Student: What surface does this nanobody cover on its target, 3-hydroxyacyl-ACP dehydratase from a Cyclobacteriaceae bacterium?

Target: MTAIENLIPQRAPMIMIDDLVVASADKAVTKYRVKKNNVFLTDNGYFNESGLVENIAQTAAAQAGYMAHVNGISPAVGFIAAINALEVYDLPCVNSTVETTVTVTNRVFDVVIIEGTVEQNEKLLCRCKMKIFIKPG

Starting nanobody: EVQLVESGGGLVQAGGSLRLSCAASGSFSDVYNSGWYRQAPGKQRVVVASIILGDYTVYSNSVKGRFTISRDNAKNTVYLQMNSLKPEDTAVYYCWLRTSGGKYYWGQGTQVTVSS

Folding the sequences together gives this model.
Amino acid sequence: MTAIENLIPQRAPMIMIDDLVVASADKAVTKYRVKKNNVFLTDNGYFNESGLVENIAQTAAAQAGYMAHVNGISPAVGFIAAINALEVYDLPCVNSTVETTVTVTNRVFDVVIIEGTVEQNEKLLCRCKMKIFIKPG
Amino acid sequence: EVQLVESGGGLVQAGGSLRLSCAASGSFSDVYNSGWYRQAPGKQRVVVASIILGDYTVYSNSVKGRFTISRDNAKNTVYLQMNSLKPEDTAVYYCWLRTSGGKYYWGQGTQVTVSS
């Protein structure tokens, strides 16, 4: 299994991240090369808005999985309750690489608020906020 | 187990319309994202349309303005209204569903054939 497959439950063809390159309690960064067989690839070769949002969600899941692993605890299950302030400025093409940053902006009881951004070549492609309910696994 | 059943496909003349339905059954958490992709013979699968959290709709450029995705939460059903059909829309259409907890499901597909 790849390292990502140990951190998130999704499997091919629904994996939207390749590498977790930064992980801490408050921040995670992933990289992803858009695959030709991706289910969110448009017929003119672009990774669409649903794919970008899923890439952000999987980055948050990978962060949580990594933090659970290094702390020696069972991974909790995260439930996406809301996506707010979704703005998509551009779409990445097939075979290009994106870098996604998730920042935890608030934690209150079983609720985590994150802000996600997707960038390519110093250009912001997408941003959103997600409200995630955490339940013990 | 969640099961997705597509219906509404068939043979239609160019310029015609079809409405696809995807009914979900079983026990699962709330739906975060659902949609349709299609695959023509010998081609890669491509996204057609999707809904994020029931109200943010996304369409591929090739279908925008002709197709409309909608969801009936009470019936756990996703619809794809396809108007002004073209022969290049011929494909097997698959619905998919992502739960808020991160599980993906997809159906076995329904054939759409558009004759010229």
């Amino acid at each position: 299994m790849t390292a990502i497959e140990n951190l998130i439950p999704q499997r091919a063809p629904m994996i939207m991240i390749d590498d977790l390159v930064v992980a801490s309690a408050d921040k995670a960064v992933t990289k992803y090369r858009v695959k030709k067989n991706n289910v969110f690839l448009t017929d003119n070769g672009y990774f669409n808005e649903s794919g970008l949002v899923e890439n952000i969600a999987q980055t948050a899941a990978a962060q949580a999985g990594y933090m659970a692993h290094v702390n020696g605890i069972s991974p909790a299950v995260g439930f996406i309750a809301a996506i707010n302030a979704l703005e998509v400025y551009d779409l990445p093409c097939v075979n290009s690489t994106v870098e996604t940053t998730v920042t935890v902006t608030n934690r209150v009881f079983d609720v985590v608020i994150i802000e996600g951004t997707v960038e390519q070549n110093e250009k912001l492609l997408c941003r959103c906020k997600m409200k995630i309910f955490i339940k013990p696994g | 187990e969640v099961q997705l059943v597509e219906s509404g496909g068939g043979l239609v003349q160019a310029g015609g319309s079809l409405r696809l339905s995807c009914a979900a059954s079983g026990s699962f958490s709330d739906v975060y994202n659902s949609g349709w992709y299609r695959q023509a013979p010998g081609k890669q699968r491509v996204v057609v349309a999707s809904i994020i959290l029931g109200d943010y709709t996304v369409y591929s450029n090739s279908v925008k303005g002709r197709f409309t995705i909608s969801r009936d939460n009470a019936k756990n059903t996703v619809y794809l209204q396809m108007n002004s059909l073209k022969p290049e829309d011929t494909a097997v259409y698959y619905c998919w569903l992502r739960t808020s907890g991160g599980k993906y499901y997809w159906g076995q597909g329904t054939q759409v054939t558009v004759s010229s």

Tutor: It covers a helix, a neighbouring strand and the loops around them. Every structure and binding effect we discuss is computed, and none is measured.

Student: The first round changes binder leucine 53, which rests on target Ala82 and Ile83, to isoleucine. Is the predicted binder better, worse or equivalent?

Tutor: Equivalent, so the start remains our working design. Isoleucine keeps target Ile83 and loses Ala82, suggesting that the latter contact matters little.

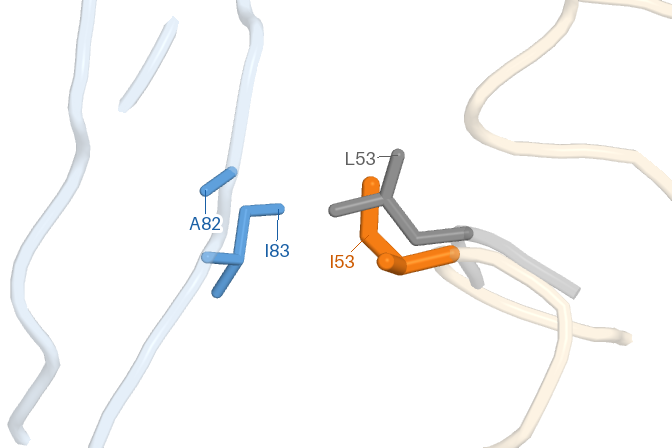
Leucine 53 to isoleucine beside target Ala82 and Ile83, with the old side chain gray, the new orange and target residues blue. The close-ups each come from a single predicted structure, whose polar contacts are dashed; the discussion ignores those that don't recur across predictions.

Student: Binder Tyr56 lies against target Leu86. True or false: tyrosine 56 to leucine is expected to outperform the working design.

Tutor: False, it is expected to underperform. Leucine only grazes target Leu86, probably lacking the ring's reach and breadth.

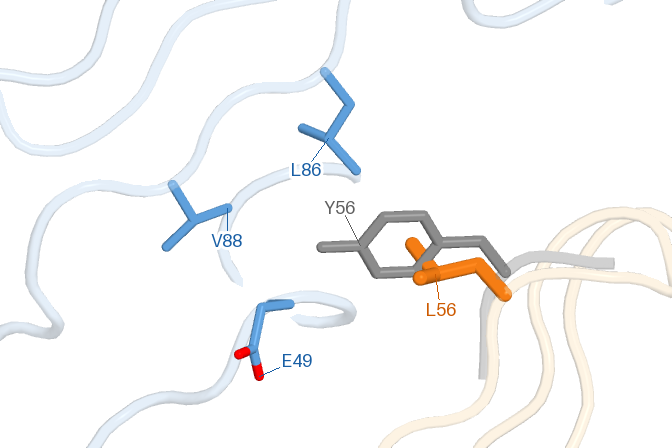
Tyrosine 56 to leucine, with target Glu49, Leu86 and Val88.

Student: Next come serine 29 to aspartate, tyrosine 32 to leucine, leucine 53 to arginine and arginine 98 to phenylalanine. On the target, the serine touches Phe79; the tyrosine Val53, Ile80 and Ile83; and the leucine Ala82 and Ile83. The arginine forms a salt bridge with Glu54. Would predicted binding differ?

Tutor: Yes, it is far weaker, and the binder cannot be placed reliably. Losing the salt bridge and bringing charges to hydrophobic surface are plausible causes, but no change is isolated.

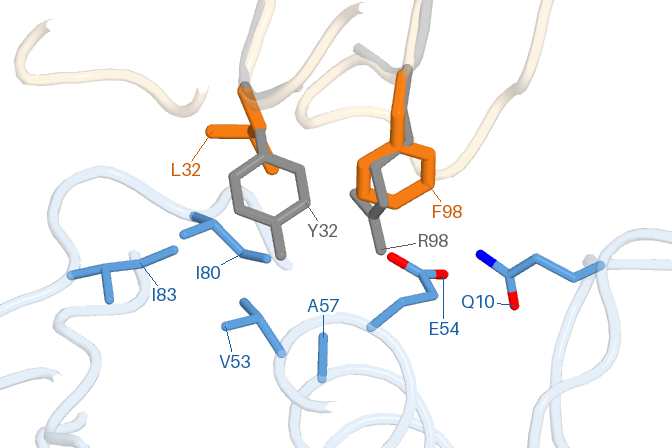
Tyrosine 32 to leucine and arginine 98 to phenylalanine, overlaid on the earlier pose near target Val53, Glu54 and Ile80.

Student: Binder Tyr104 touches target Gln10, Met14 and Glu54, hydrogen bonding to the last. Can tyrosine 104 to phenylalanine be regarded as beneficial?

Tutor: Yes, it is predicted to help, and it joins the working design. The ring keeps target Met14, while binder Asn33 gains a hydrogen bond to target Ser50. The hydroxyl may not repay the cost of shedding water here, though the contacts leave the gain largely unexplained.

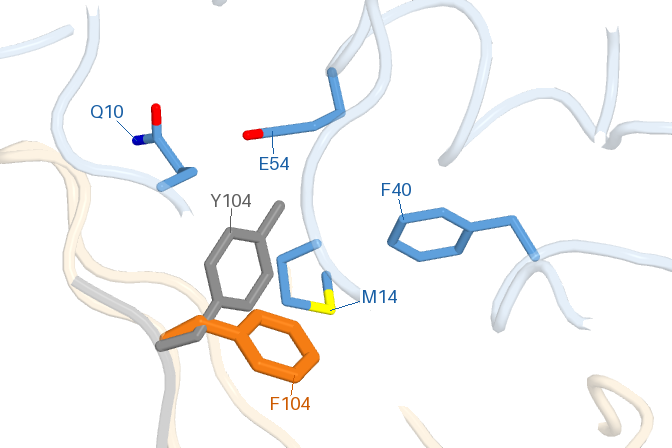
Tyrosine 104 to phenylalanine, with target Gln10, Met14, Phe40 and Glu54.

Student: Binder Ser100 touches target Ile80, and their backbones share a hydrogen bond. How does serine 100 to threonine rate: better, worse or equivalent?

Tutor: Equivalent in the prediction, so serine stays. Both contacts persist, and the added methyl group apparently fits without contributing much.

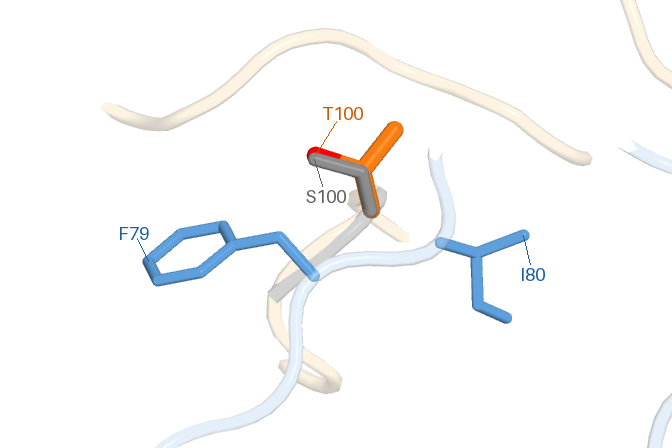
Serine 100 to threonine, with target Phe79 and Ile80.

Student: Binder Tyr32 sits on target Val53, Ile80 and Ile83, and now hydrogen bonds to Glu54. True or false: tyrosine 32 to lysine would beat the working design.

Tutor: False, modelled binding weakens. Lysine merely brushes target Ile80 and Ala81, and binder Asn33 loses its hydrogen bond. Despite new contacts elsewhere, a slim, charged chain seems a poor cover for this hydrophobic patch.

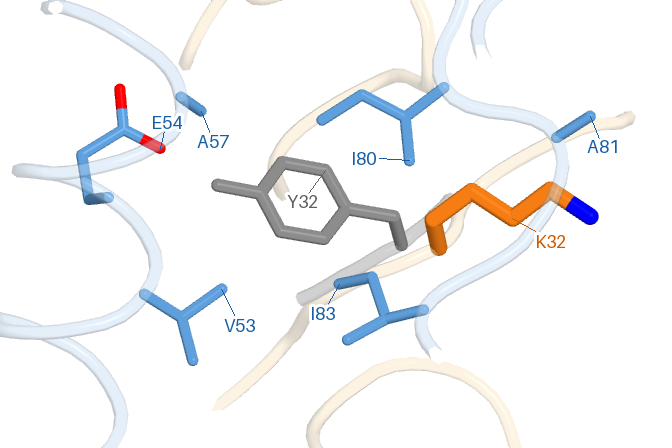
Tyrosine 32 to lysine, with target Val53, Glu54, Ile80, Ala81 and Ile83.

Student: Now take asparagine 33 to serine, isoleucine 52 to methionine, tyrosine 56 to glutamine and serine 100 to glycine. On the target, the old residues respectively bond to Ser50, skim the surface around Val53, touch Leu86 and pair with Ile80. Would binding be any different?

Tutor: Yes, it is predicted to be weaker. Binder Ser33 has no stable contact and Gln56 hardly reaches target Leu86. Glycine keeps only the backbone bond, while methionine settles against target Ser50. Binder Tyr32 and Leu53 also shed contacts, so several losses may add up.

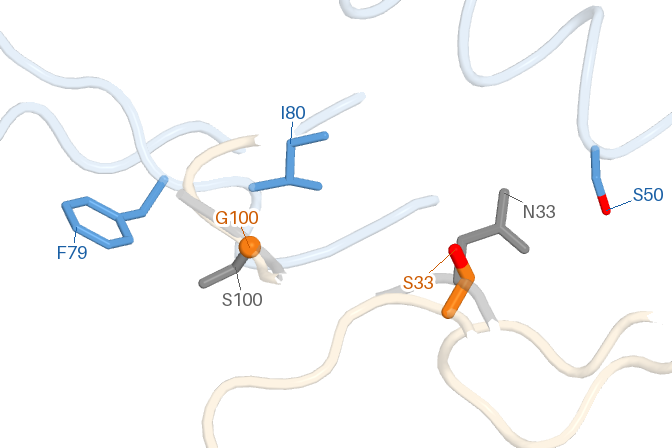
Serine 100 to glycine and asparagine 33 to serine, with target Ser50, Phe79 and Ile80.

Student: Can serine 100 to tryptophan, at that backbone pairing with target Ile80, count as beneficial?

Tutor: No, it is computed to be detrimental. Tryptophan touches target Ile80 and Ala81, but the backbone hydrogen bond disappears. Its bulk probably pushes the backbones apart, which the smaller threonine does not.

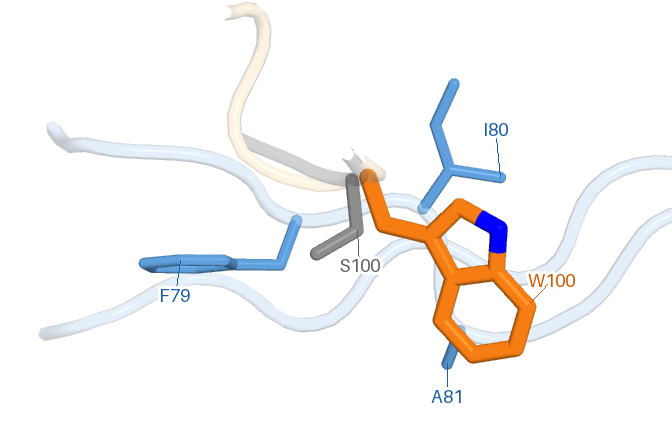
Serine 100 to tryptophan, with target Phe79, Ile80 and Ala81.

Student: Evaluate serine 29 to threonine, asparagine 33 to arginine, isoleucine 52 to leucine and glycine 102 to glutamate together. On the target, the serine meets Phe79, the asparagine bonds to Ser50, the isoleucine makes glancing contacts and the glycine's backbone bonds to Gln10. Better, worse or equivalent?

Tutor: Far worse, by prediction, with no trustworthy arrangement to read contacts from. Long, charged side chains replacing small ones may crowd the interface, but that is a guess.

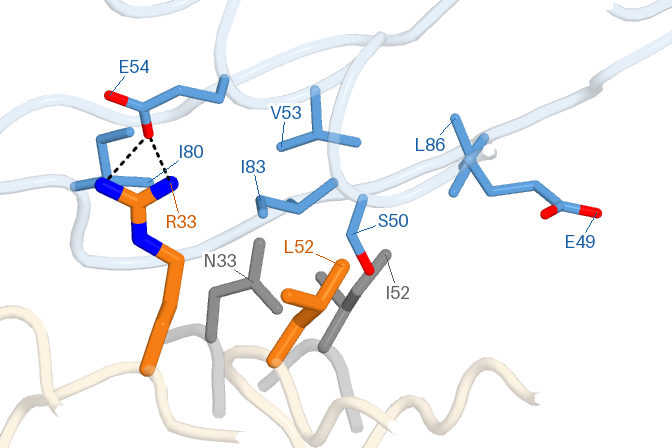
Isoleucine 52 to leucine and asparagine 33 to arginine, with target Glu49, Ser50, Val53 and Glu54.

Student: Binder Val58 rests on target Glu49. True or false: valine 58 to phenylalanine would outperform the working design.

Tutor: True, by a large predicted margin, and it is carried forward. The ring keeps target Glu49 and reaches Leu86 and Val88, probably filling hydrophobic space that valine cannot. Binder Asn33 also engages target Ser50 more fully, although binder Leu53 leaves target Ile83.

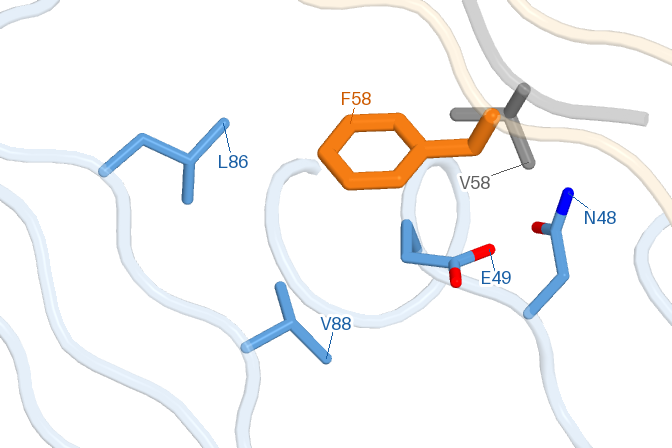
Valine 58 to phenylalanine, with target Asn48, Glu49, Leu86 and Val88.

Student: This round combines tyrosine 32 to tryptophan, serine 50 to glycine, tyrosine 56 to arginine and serine 100 to glycine. Binder Tyr32 covers its hydrophobic patch, and binder Ser50 bonds to target Asn48 and Ser50. Binder Tyr56 now touches target Ile83 and Leu86 and bonds to the Ala85 and Leu86 backbone, while binder Ser100 meets target Phe79 and Ile80. Would binding shift?

Tutor: Yes, it is expected to weaken. Tryptophan covers the patch but lacks the bond to target Glu54, and arginine holds only target Leu86. Binder Gly50 loses the hydrogen bonds, and Gly100 keeps just its backbone bond. Any of these could contribute.

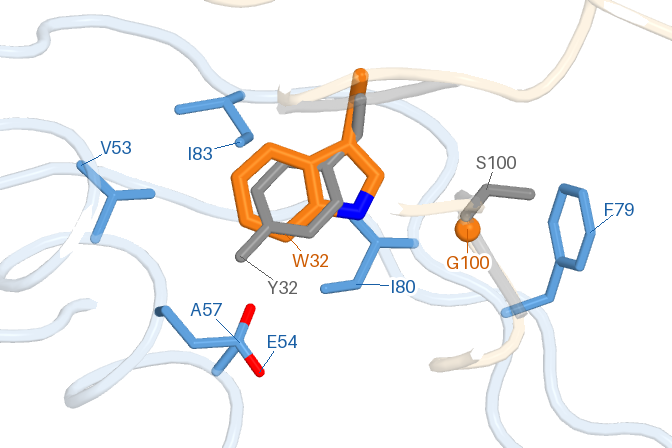
Tyrosine 32 to tryptophan and serine 100 to glycine, with target Val53, Ala57, Phe79, Ile80 and Ile83.

Student: Binder Gly101 lightly brushes target Val77, Gly78 and Phe79. Can glycine 101 to aspartate be called beneficial?

Tutor: No, it is predicted to be inconsequential, so glycine stays. Aspartate leans on target Phe79, but a carboxylate presumably gains little from a hydrophobic ring.

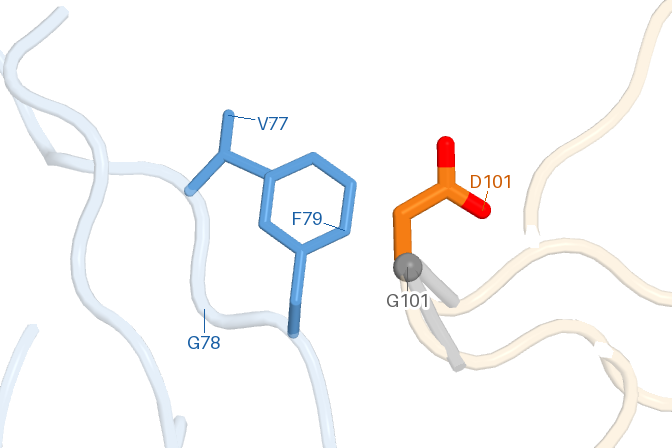
Glycine 101 to aspartate, with target Val77, Gly78 and Phe79.

Student: Consider tyrosine 32 to phenylalanine, asparagine 33 to methionine, serine 100 to threonine and phenylalanine 104 back to tyrosine. On the target, the first covers the hydrophobic patch and bonds to Glu54, the second bonds to Ser50, the third meets Phe79 and Ile80, and the fourth touches Gln10, Met14, Phe40 and Glu54. Better, worse or equivalent?

Tutor: Better, as modelled, and all four enter the working design. Binder Phe32 keeps the patch without the bond to target Glu54, which binder Tyr104 now supplies. Methionine lies against target Ser50 and Glu54, threonine preserves serine's contacts, and binder Gln44 gains a bond to the backbone of target Lys36. Methionine's packing may help, but no change earns separate credit, especially as phenylalanine is favored at binder position 104 in the earlier single comparison.

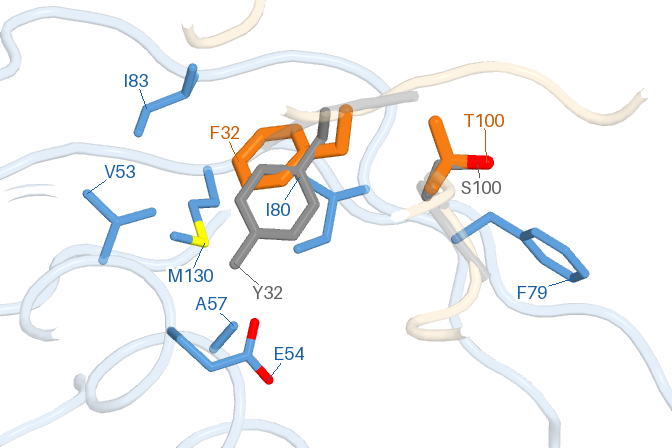
Tyrosine 32 to phenylalanine and serine 100 to threonine, with target Val53, Glu54, Phe79, Ile80 and Ile83.

Student: Binder Ile52 now sits against target Val53. True or false: isoleucine 52 to leucine would bind better than the working design.

Tutor: False, the prediction is a tie, and isoleucine stays. Leucine makes the same contact, so either shape seems to serve.

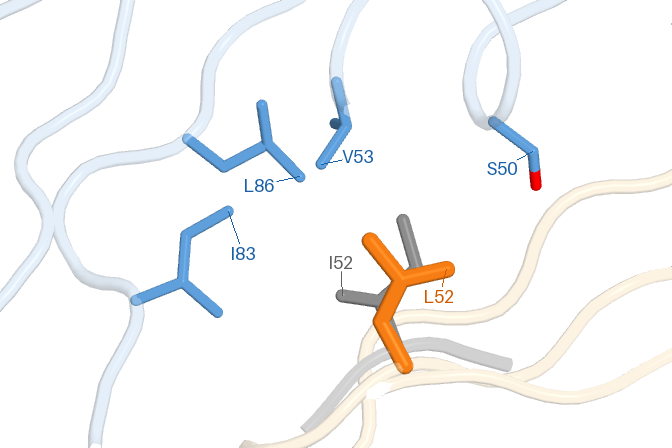
Isoleucine 52 to leucine, with target Ser50, Val53, Ile83 and Leu86.

Student: What about phenylalanine 32 to aspartate, phenylalanine 58 to leucine, arginine 98 to lysine and threonine 100 to serine? On the target, the old residues respectively hold the hydrophobic patch; Glu49, Leu86 and Val88; Glu54; and Phe79 and Ile80. Would the binder attach any differently?

Tutor: Yes, far more weakly in the prediction. Aspartate abandons the hydrophobic packing for target Phe79 and the Ile80 backbone. Leucine misses target Leu86 and Val88, serine loses the backbone pairing, and binder Met33 loses its contacts. Lysine keeps the salt bridge, so the missing rings are likelier culprits, though neither is isolated.

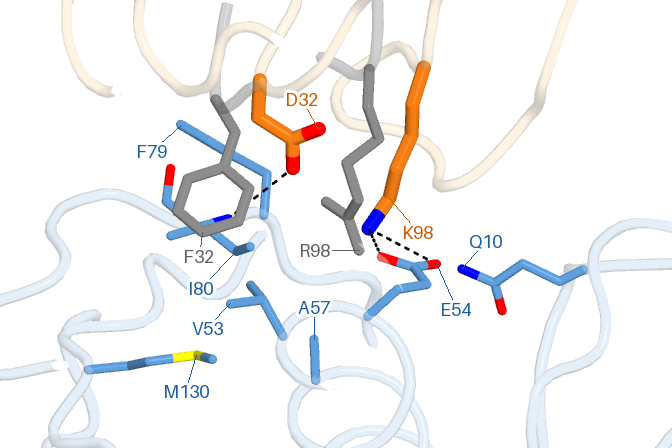
Phenylalanine 32 to aspartate and arginine 98 to lysine, with target Val53, Glu54, Phe79 and Ile80.

Student: Which design comes out best overall?

Tutor: The one carrying tyrosine 32 to phenylalanine, asparagine 33 to methionine, valine 58 to phenylalanine and serine 100 to threonine. It is predicted to bind far better than the start, with a confidently modelled interface.

Final nanobody: EVQLVESGGGLVQAGGSLRLSCAASGSFSDVFMSGWYRQAPGKQRVVVASIILGDYTFYSNSVKGRFTISRDNAKNTVYLQMNSLKPEDTAVYYCWLRTTGGKYYWGQGTQVTVSS

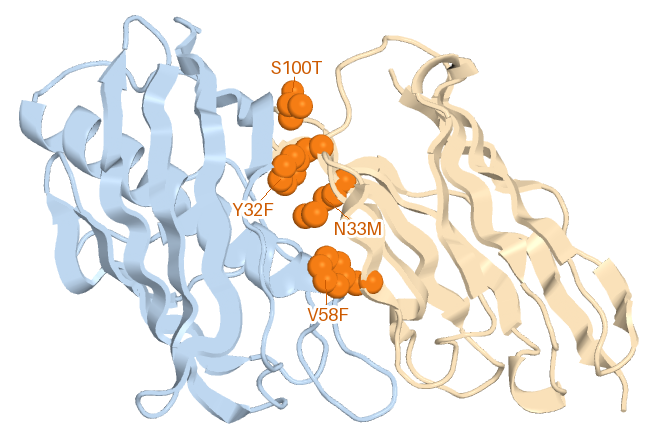
The final complex, with the target pale blue, the binder pale orange and side chains differing from the start as orange spheres.

Student: So what does this target want from a binder?

Tutor: The predictions favor aromatic rings on its hydrophobic surface: binder position 58 over target Leu86 and Val88, the clearest single gain; binder Tyr56 beside target Leu86; and binder position 32 over target Val53, Ile80 and Ile83. They favor serine or threonine at binder position 100, preserving the backbone bond to target Ile80, and accept leucine or isoleucine at binder positions 52 and 53.

The favored design also pairs binder Arg98 with target Glu54, Met33 with target Ser50, a ring at 104 with target Met14, and the Val47 backbone with target Leu41, though the need for each is not tested alone. The predictions argue against charge at binder position 32, losing the ring at 56 and bulk at 100, and, less specifically, against adding several charged side chains at once.